Scientist: This site on riboflavin kinase, from the Patescibacteria group, mixes hydrophobic strands with acidic side chains and a helix end that trails into a short tail. How does a nanobody cover the greasy parts while giving the polar groups partners in place of water?

The target sequence is: MQKCYRGVVIRGESTGTKLGFPTANIALEDVNISGTYAGTVVVDDILYEAGIYANQRRNILETHILDFSGDLYGKTITVTLHEKIRNDEEFINKKILSKTIANDILRVREYFDKP

The starting nanobody is: EVQLVESGGGLVQPGGSLRLSCAASGFIKRILTMAWYRQAPGKGRELVAGIIVRVIIRYADSVKGRFTISRDNAKNTLYLQMNSLRPEDTAVYYCAAGRRKPGRVNALDPENFDYWGQGTLVTVSS

Colleague: We can compare mutants with the template, meaning the best design so far. All the structures and binding outcomes here come from computation, not measurement. Numbering runs sequentially along each chain, with no antibody scheme.

Scientist: What is the net effect of K101Y, in CDR3?

Colleague: A net loss in predicted binding. The binder's Lys101 lies against target Leu47, Tyr48 and Glu49, whereas the tyrosine mutant cannot be placed reliably. A flexible, positive side chain may suit that partly acidic strand better than a rigid ring.

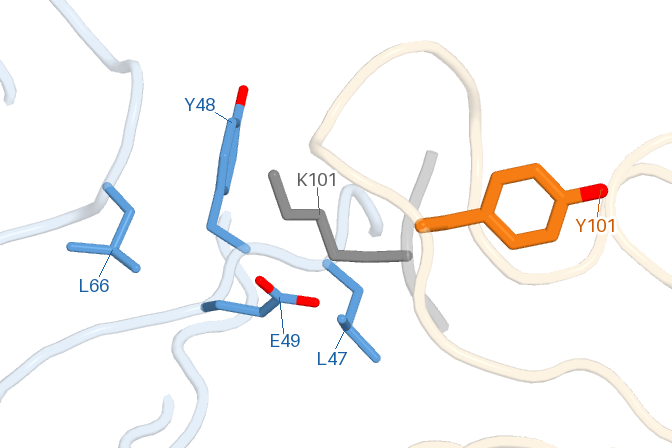
K101Y, with the old side chain in gray, the new one in orange, and target Leu47, Tyr48, Glu49 and Leu66 in blue. The close-ups each come from a single predicted structure, whose polar contacts are dashed; only those that persist from model to model count as bonds in the text.

Scientist: Is R104M, also in CDR3, a stronger binder than the template or a weaker one?

Colleague: A much weaker one, by prediction. The binder's Arg104 only grazes target Ile46, and with methionine no dependable binding arrangement emerges. Losing positive charge near an acidic surface could matter, but that faint contact does not explain so large a drop.

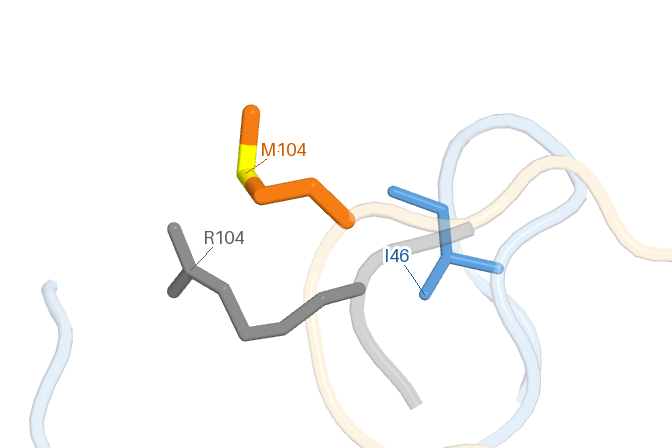
R104M beside target Ile46.

Scientist: Is I52Y+R54S, in CDR2, predicted to bind more strongly?

Colleague: No, it is predicted to bind more weakly. The binder's Ile52 brushes target Val42, Asp45 and Leu47, and its Arg54 just reaches target Gln2. The mutant's placement is uncertain. Tyrosine might crowd the site, but I cannot separate the two replacements.

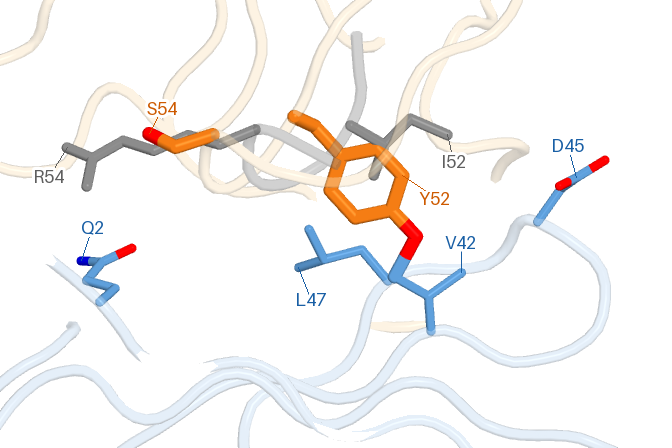
I52Y+R54S with target Gln2, Val42, Asp45 and Leu47.

Scientist: What would you expect from I28T+R54D, spanning CDR1 and CDR2?

Colleague: Expect much stronger binding, and this becomes the template. The binder's Ile28 has no lasting contact, while Thr28 skims target Asp113, Lys114 and Pro115. Binder position 54 gives up its light touch on target Gln2.

The nanobody also shifts. Its Lys29 settles against target Asp113, and its Arg30 gains packing and a backbone-to-backbone hydrogen bond with target Phe112. In exchange, binder Arg99 stops resting on target Pro115, and binder Arg100 loses its salt bridge to target Asp113. The new seating at the helix end plausibly explains the gain, though neither replacement can take the credit alone.

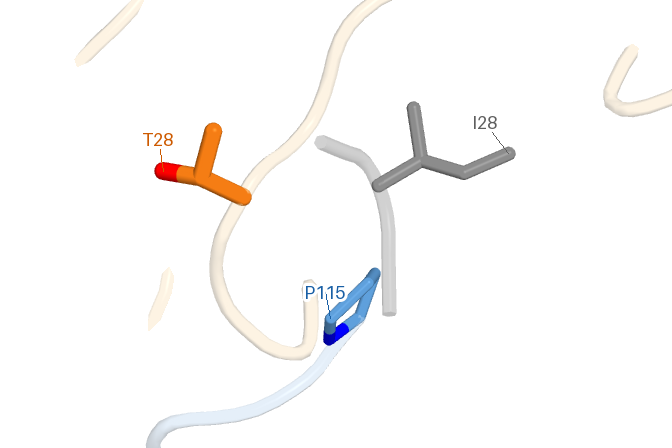
I28T near target Pro115, with the old binder laid onto the new pose.

Scientist: How would you characterise the outcome of R100P, in CDR3?

Colleague: Improved predicted binding, so the proline is carried forward. In the template, binder Arg100 rests on target Leu47, while Pro100 has no steady partner. Binder Arg30 trades a hydrogen bond to target Tyr111 for one to the backbone of target Lys114. Proline restricts the backbone, so it may help indirectly by holding the loop in a useful shape.

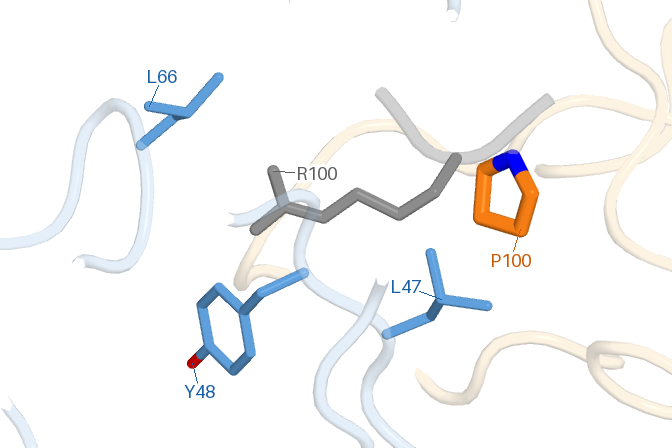
R100P with target Leu47, Tyr48 and Leu66.

Scientist: What is the net effect of R99A+V105G, both in CDR3?

Colleague: A net loss in computed binding. In this template, binder Arg99 forms salt bridges with target Glu49 and Asp113, lies against target Phe112 and hydrogen-bonds to its backbone. Alanine keeps none of that. Binder position 105 stays in light contact with target Asp45 and Ile46.

Other contacts come and go, including a new backbone hydrogen bond between binder Gly103 and target Leu47. Removing the arginine seems the likelier cause, although the pair does not isolate it.

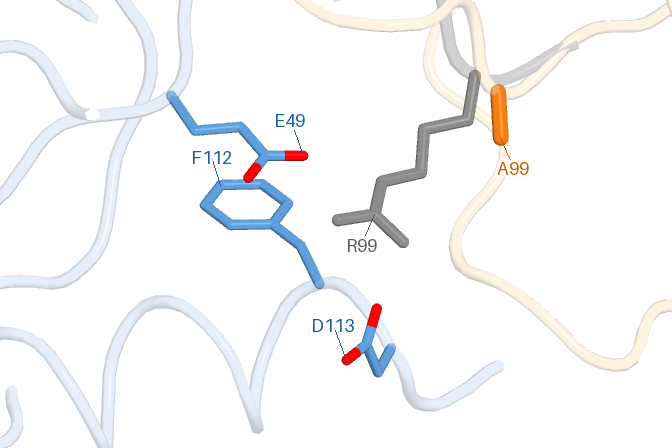
R99A with target Glu49, Phe112 and Asp113.

Scientist: Does G103V+V105Y, in the same loop, make a stronger or a weaker binder?

Colleague: A far weaker one in the predictions. Binder Gly103 lightly touches target Ile46 and Tyr48, and valine loses that contact. Binder Tyr105, for all its size, still only grazes target Asp45 and Ile46. Farther off, binder Ile52 gains packing on target Leu47, but binder Arg30 loses hydrogen bonds to the backbone of target Lys114 and Pro115. Added bulk may reshape CDR3 and disturb the hold on the tail.

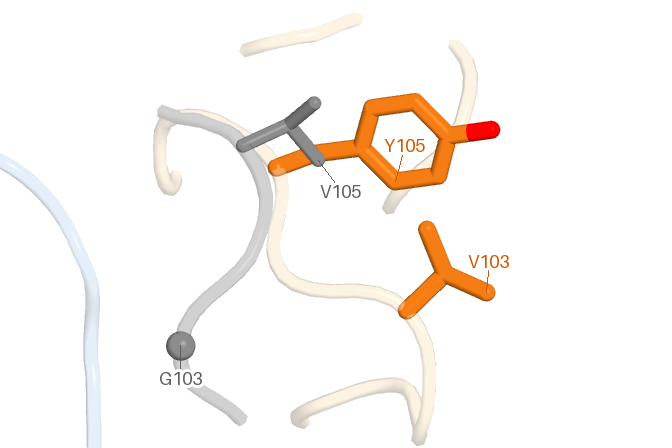
G103V+V105Y, with the old binder laid onto the new pose and no target residue close enough to draw.

Scientist: Is K29R+P102Q, in CDR1 and CDR3, predicted to bind more strongly?

Colleague: No, the prediction is comparable, and the template stays. Binder Lys29 skims the target from Phe112 to Pro115, while Arg29 rests on target Asp113. Binder Pro102 brushes target Leu47 and Tyr48, while glutamine packs against target Tyr48 and Glu49 and hydrogen-bonds to the backbone of target Glu49 and Leu66. Perhaps the added contacts only repay the cost of ordering flexible polar groups and stripping their water.

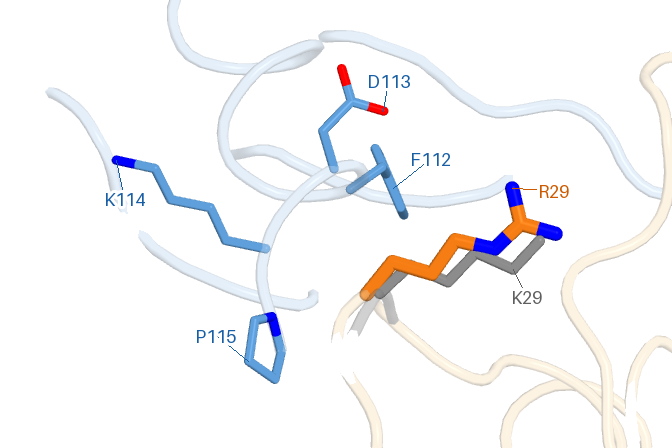
K29R with target Phe112, Asp113, Lys114 and Pro115.

Scientist: What would you expect if R30I+I52G were applied to CDR1 and CDR2?

Colleague: Expect much weaker binding. Binder Arg30 lies against target Tyr111 and Phe112 and hydrogen-bonds to the backbone of target Tyr111, Lys114 and Pro115. Its own backbone also pairs with target Phe112 and Lys114. Binder Ile52 rests on target Asp45.

The mutant has no trustworthy placement. Isoleucine's side chain cannot donate hydrogen bonds and glycine has no side chain to pack, so either could contribute.

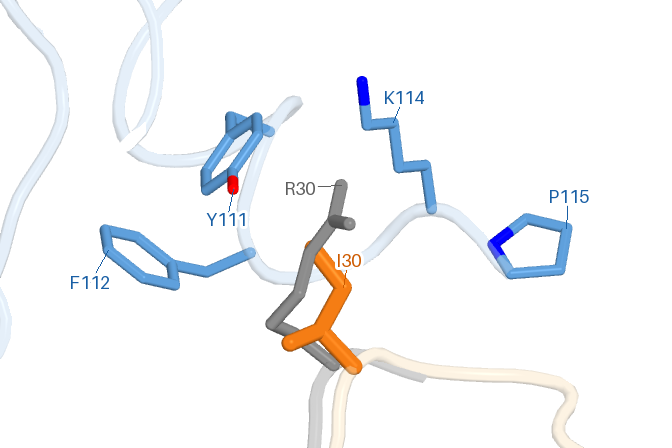
R30I with target Tyr111, Phe112, Lys114 and Pro115.

Scientist: Characterise the outcome of K29D+R99E, in CDR1 and CDR3.

Colleague: Severely impaired binding, as modelled. Binder Glu99 loses all of the arginine's contacts, including the salt bridges to target Glu49 and Asp113. Binder position 29 moves from the tail to graze target Gln2, His82 and Tyr111. Some packing appears on target Val42 and His82, but binder Arg30 comes away from the rings of target Tyr111 and Phe112. Both replacements turn a positive charge negative near target acids, so repulsion is a reasonable inference.

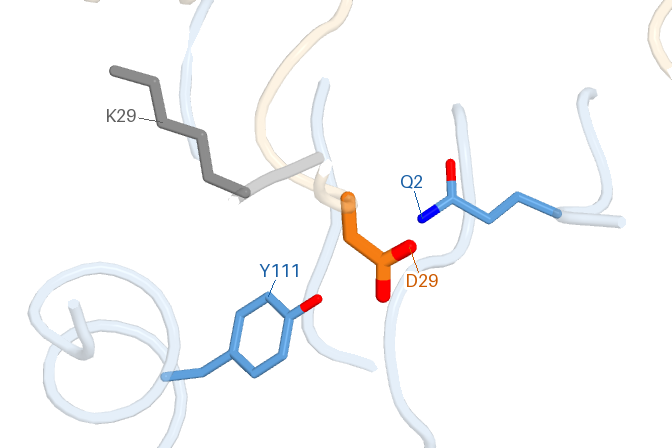
K29D near target Gln2 and Tyr111, with the old binder laid onto the new pose.

Scientist: What is the net effect of V105G+N106H, in CDR3?

Colleague: A net gain in predicted binding, making this the template. Binder Val105 and Asn106 both just touch target Asp45 and Ile46. Afterwards, the glycine brushes only the isoleucine, while the histidine packs against the aspartate. Its polar ring may fit this acidic loop better. V105G appears in both a losing and a winning pair, so its own contribution is unresolved.

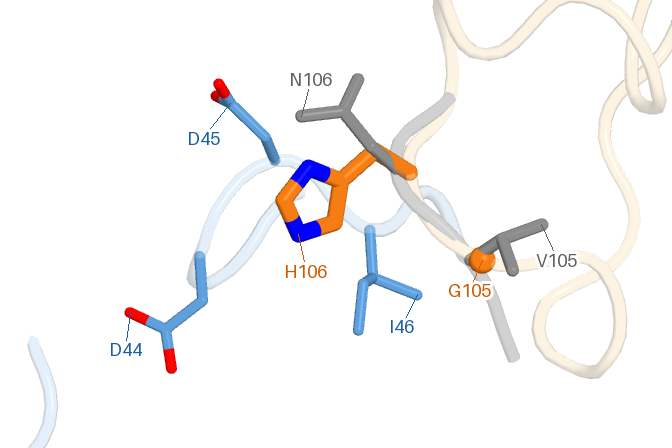
V105G+N106H with target Asp44, Asp45 and Ile46.

Scientist: Which better describes R30E+H106V, in CDR1 and CDR3: stronger or weaker?

Colleague: Weaker, by prediction. Binder Arg30's packing and hydrogen bonds give way to glancing contacts between glutamate and target Phe112, Lys114 and Pro115. Binder Val106 still rests on target Asp45. Binder Thr28 and Lys29 pick up packing on target Pro115 and Tyr111, respectively. Position 30 is the likelier source of the loss, since a carboxylate cannot donate hydrogen bonds to backbone carbonyls.

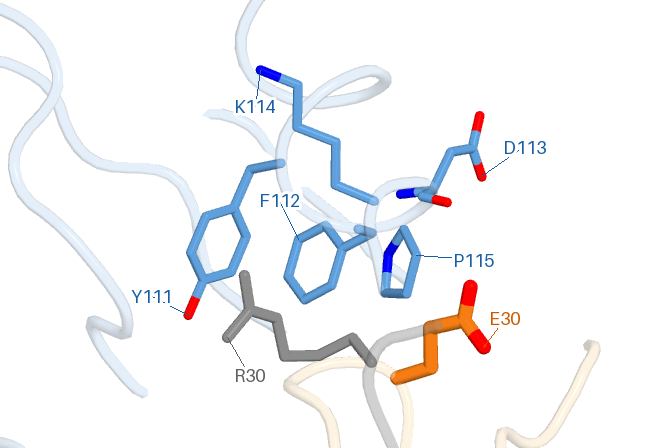
R30E with target Tyr111, Phe112, Asp113, Lys114 and Pro115.

Scientist: Is R30E+R58E, in CDR1 and CDR2, predicted to bind more strongly?

Colleague: No, it is predicted to bind far more weakly. Binder Glu30 again only skims the target, and its neighbours gain the same packing. Meanwhile, binder Arg58's salt bridge with target Asp45 becomes a close approach of two negative charges. The larger drop than in the previous mutant suggests that this charge pairing matters, though the two also differ at binder position 106.

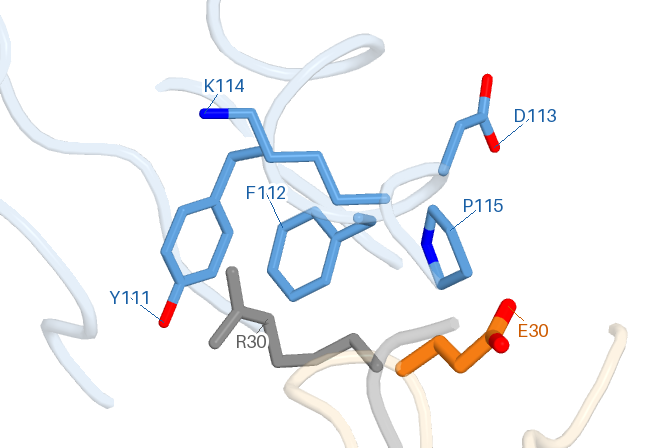
R30E beside the target stretch from Tyr111 to Pro115.

Scientist: What would you expect from V55L, in CDR2?

Colleague: Expect roughly unchanged binding, so valine stays. Either side chain sits against target Cys4, although with leucine, binder Ile56 loses its packing on target Thr78. The position seems to tolerate a slightly larger hydrophobic group without profiting from it.

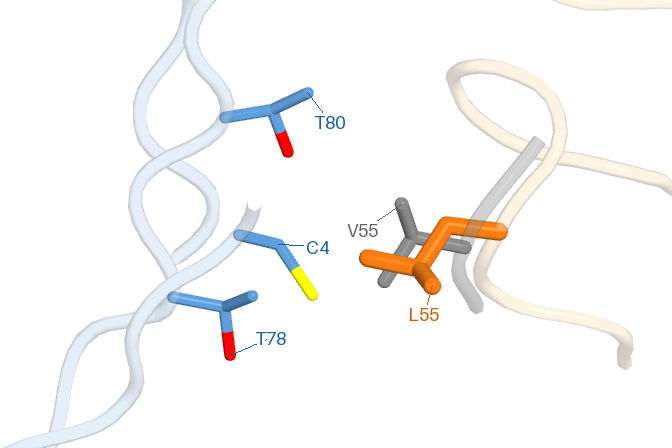
V55L with target Cys4, Thr78 and Thr80.

Scientist: How would you characterise T28W+P102Y, in CDR1 and CDR3?

Colleague: Greatly impaired predicted binding. Binder Trp28 loses threonine's light contact with target Asp113, Lys114 and Pro115. Binder Pro102 rests on target Tyr48, and tyrosine extends that to target Leu47, Glu49 and Phe112. Binder Gly103 and His106 also gain hydrogen bonds.

However, binder Arg30 loses its packing on target Phe112 and its backbone pairing with target Phe112 and Lys114. The large rings may improve the fit along the strand at the expense of the helix end.

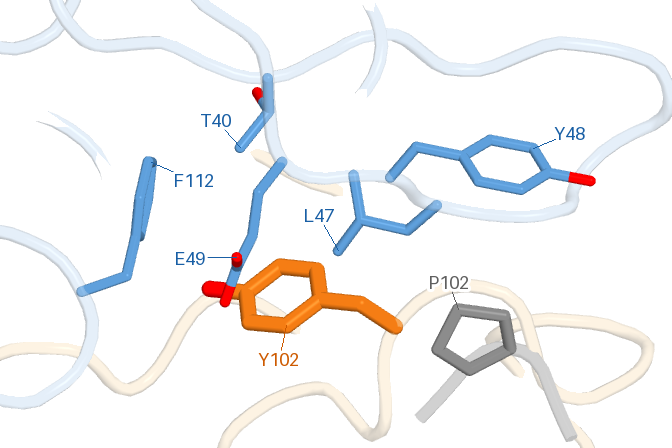
P102Y with target Thr40, Leu47, Tyr48, Glu49 and Phe112, the old binder laid onto the new pose.

Scientist: Which design comes out best overall?

Colleague: The one carrying I28T+R54D+R100P+V105G+N106H. It is predicted to bind far better than the start, with a confidently modelled interface.

Its sequence is: EVQLVESGGGLVQPGGSLRLSCAASGFTKRILTMAWYRQAPGKGRELVAGIIVDVIIRYADSVKGRFTISRDNAKNTLYLQMNSLRPEDTAVYYCAAGRPKPGRGHALDPENFDYWGQGTLVTVSS

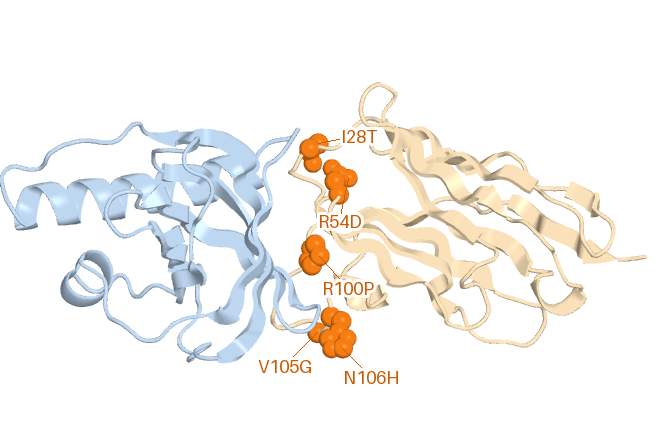
The whole final complex, with the target pale blue, the binder pale orange and the side chains that differ from the start as orange spheres.

Scientist: So what does this target want from a binder?

Colleague: The predictions favor well-placed arginines around a hydrophobic patch. Binder Arg30 holds the backbone and aromatic rings at the helix end, binder Arg99 bridges target Glu49 and Asp113, and binder Arg58 pairs with target Asp45. That aspartate also takes packing from binder His106 and a backbone hydrogen bond from binder Ala107.

The modelled patch uses medium-sized aliphatic side chains: binder Leu32 on target Leu47 and Phe112, binder Val53 on target Thr40, Leu47 and His82, binder Val55 on target Cys4, and binder Ile56 on target Val42 and Thr78. Of these, only position 55 is varied, so the rest are supported by contacts alone. In CDR3, proline is favored over arginine at 100, and proline at 102 suffices against target Tyr48.

The predictions disfavor acids at binder positions 30, 58 and 99, tyrosine for Lys101, methionine for Arg104, and paired increases in bulk at 28 and 102 or at 103 and 105. Much of that rests on double replacements, but it suggests keeping the hold on the helix end and tail ahead of adding contacts elsewhere.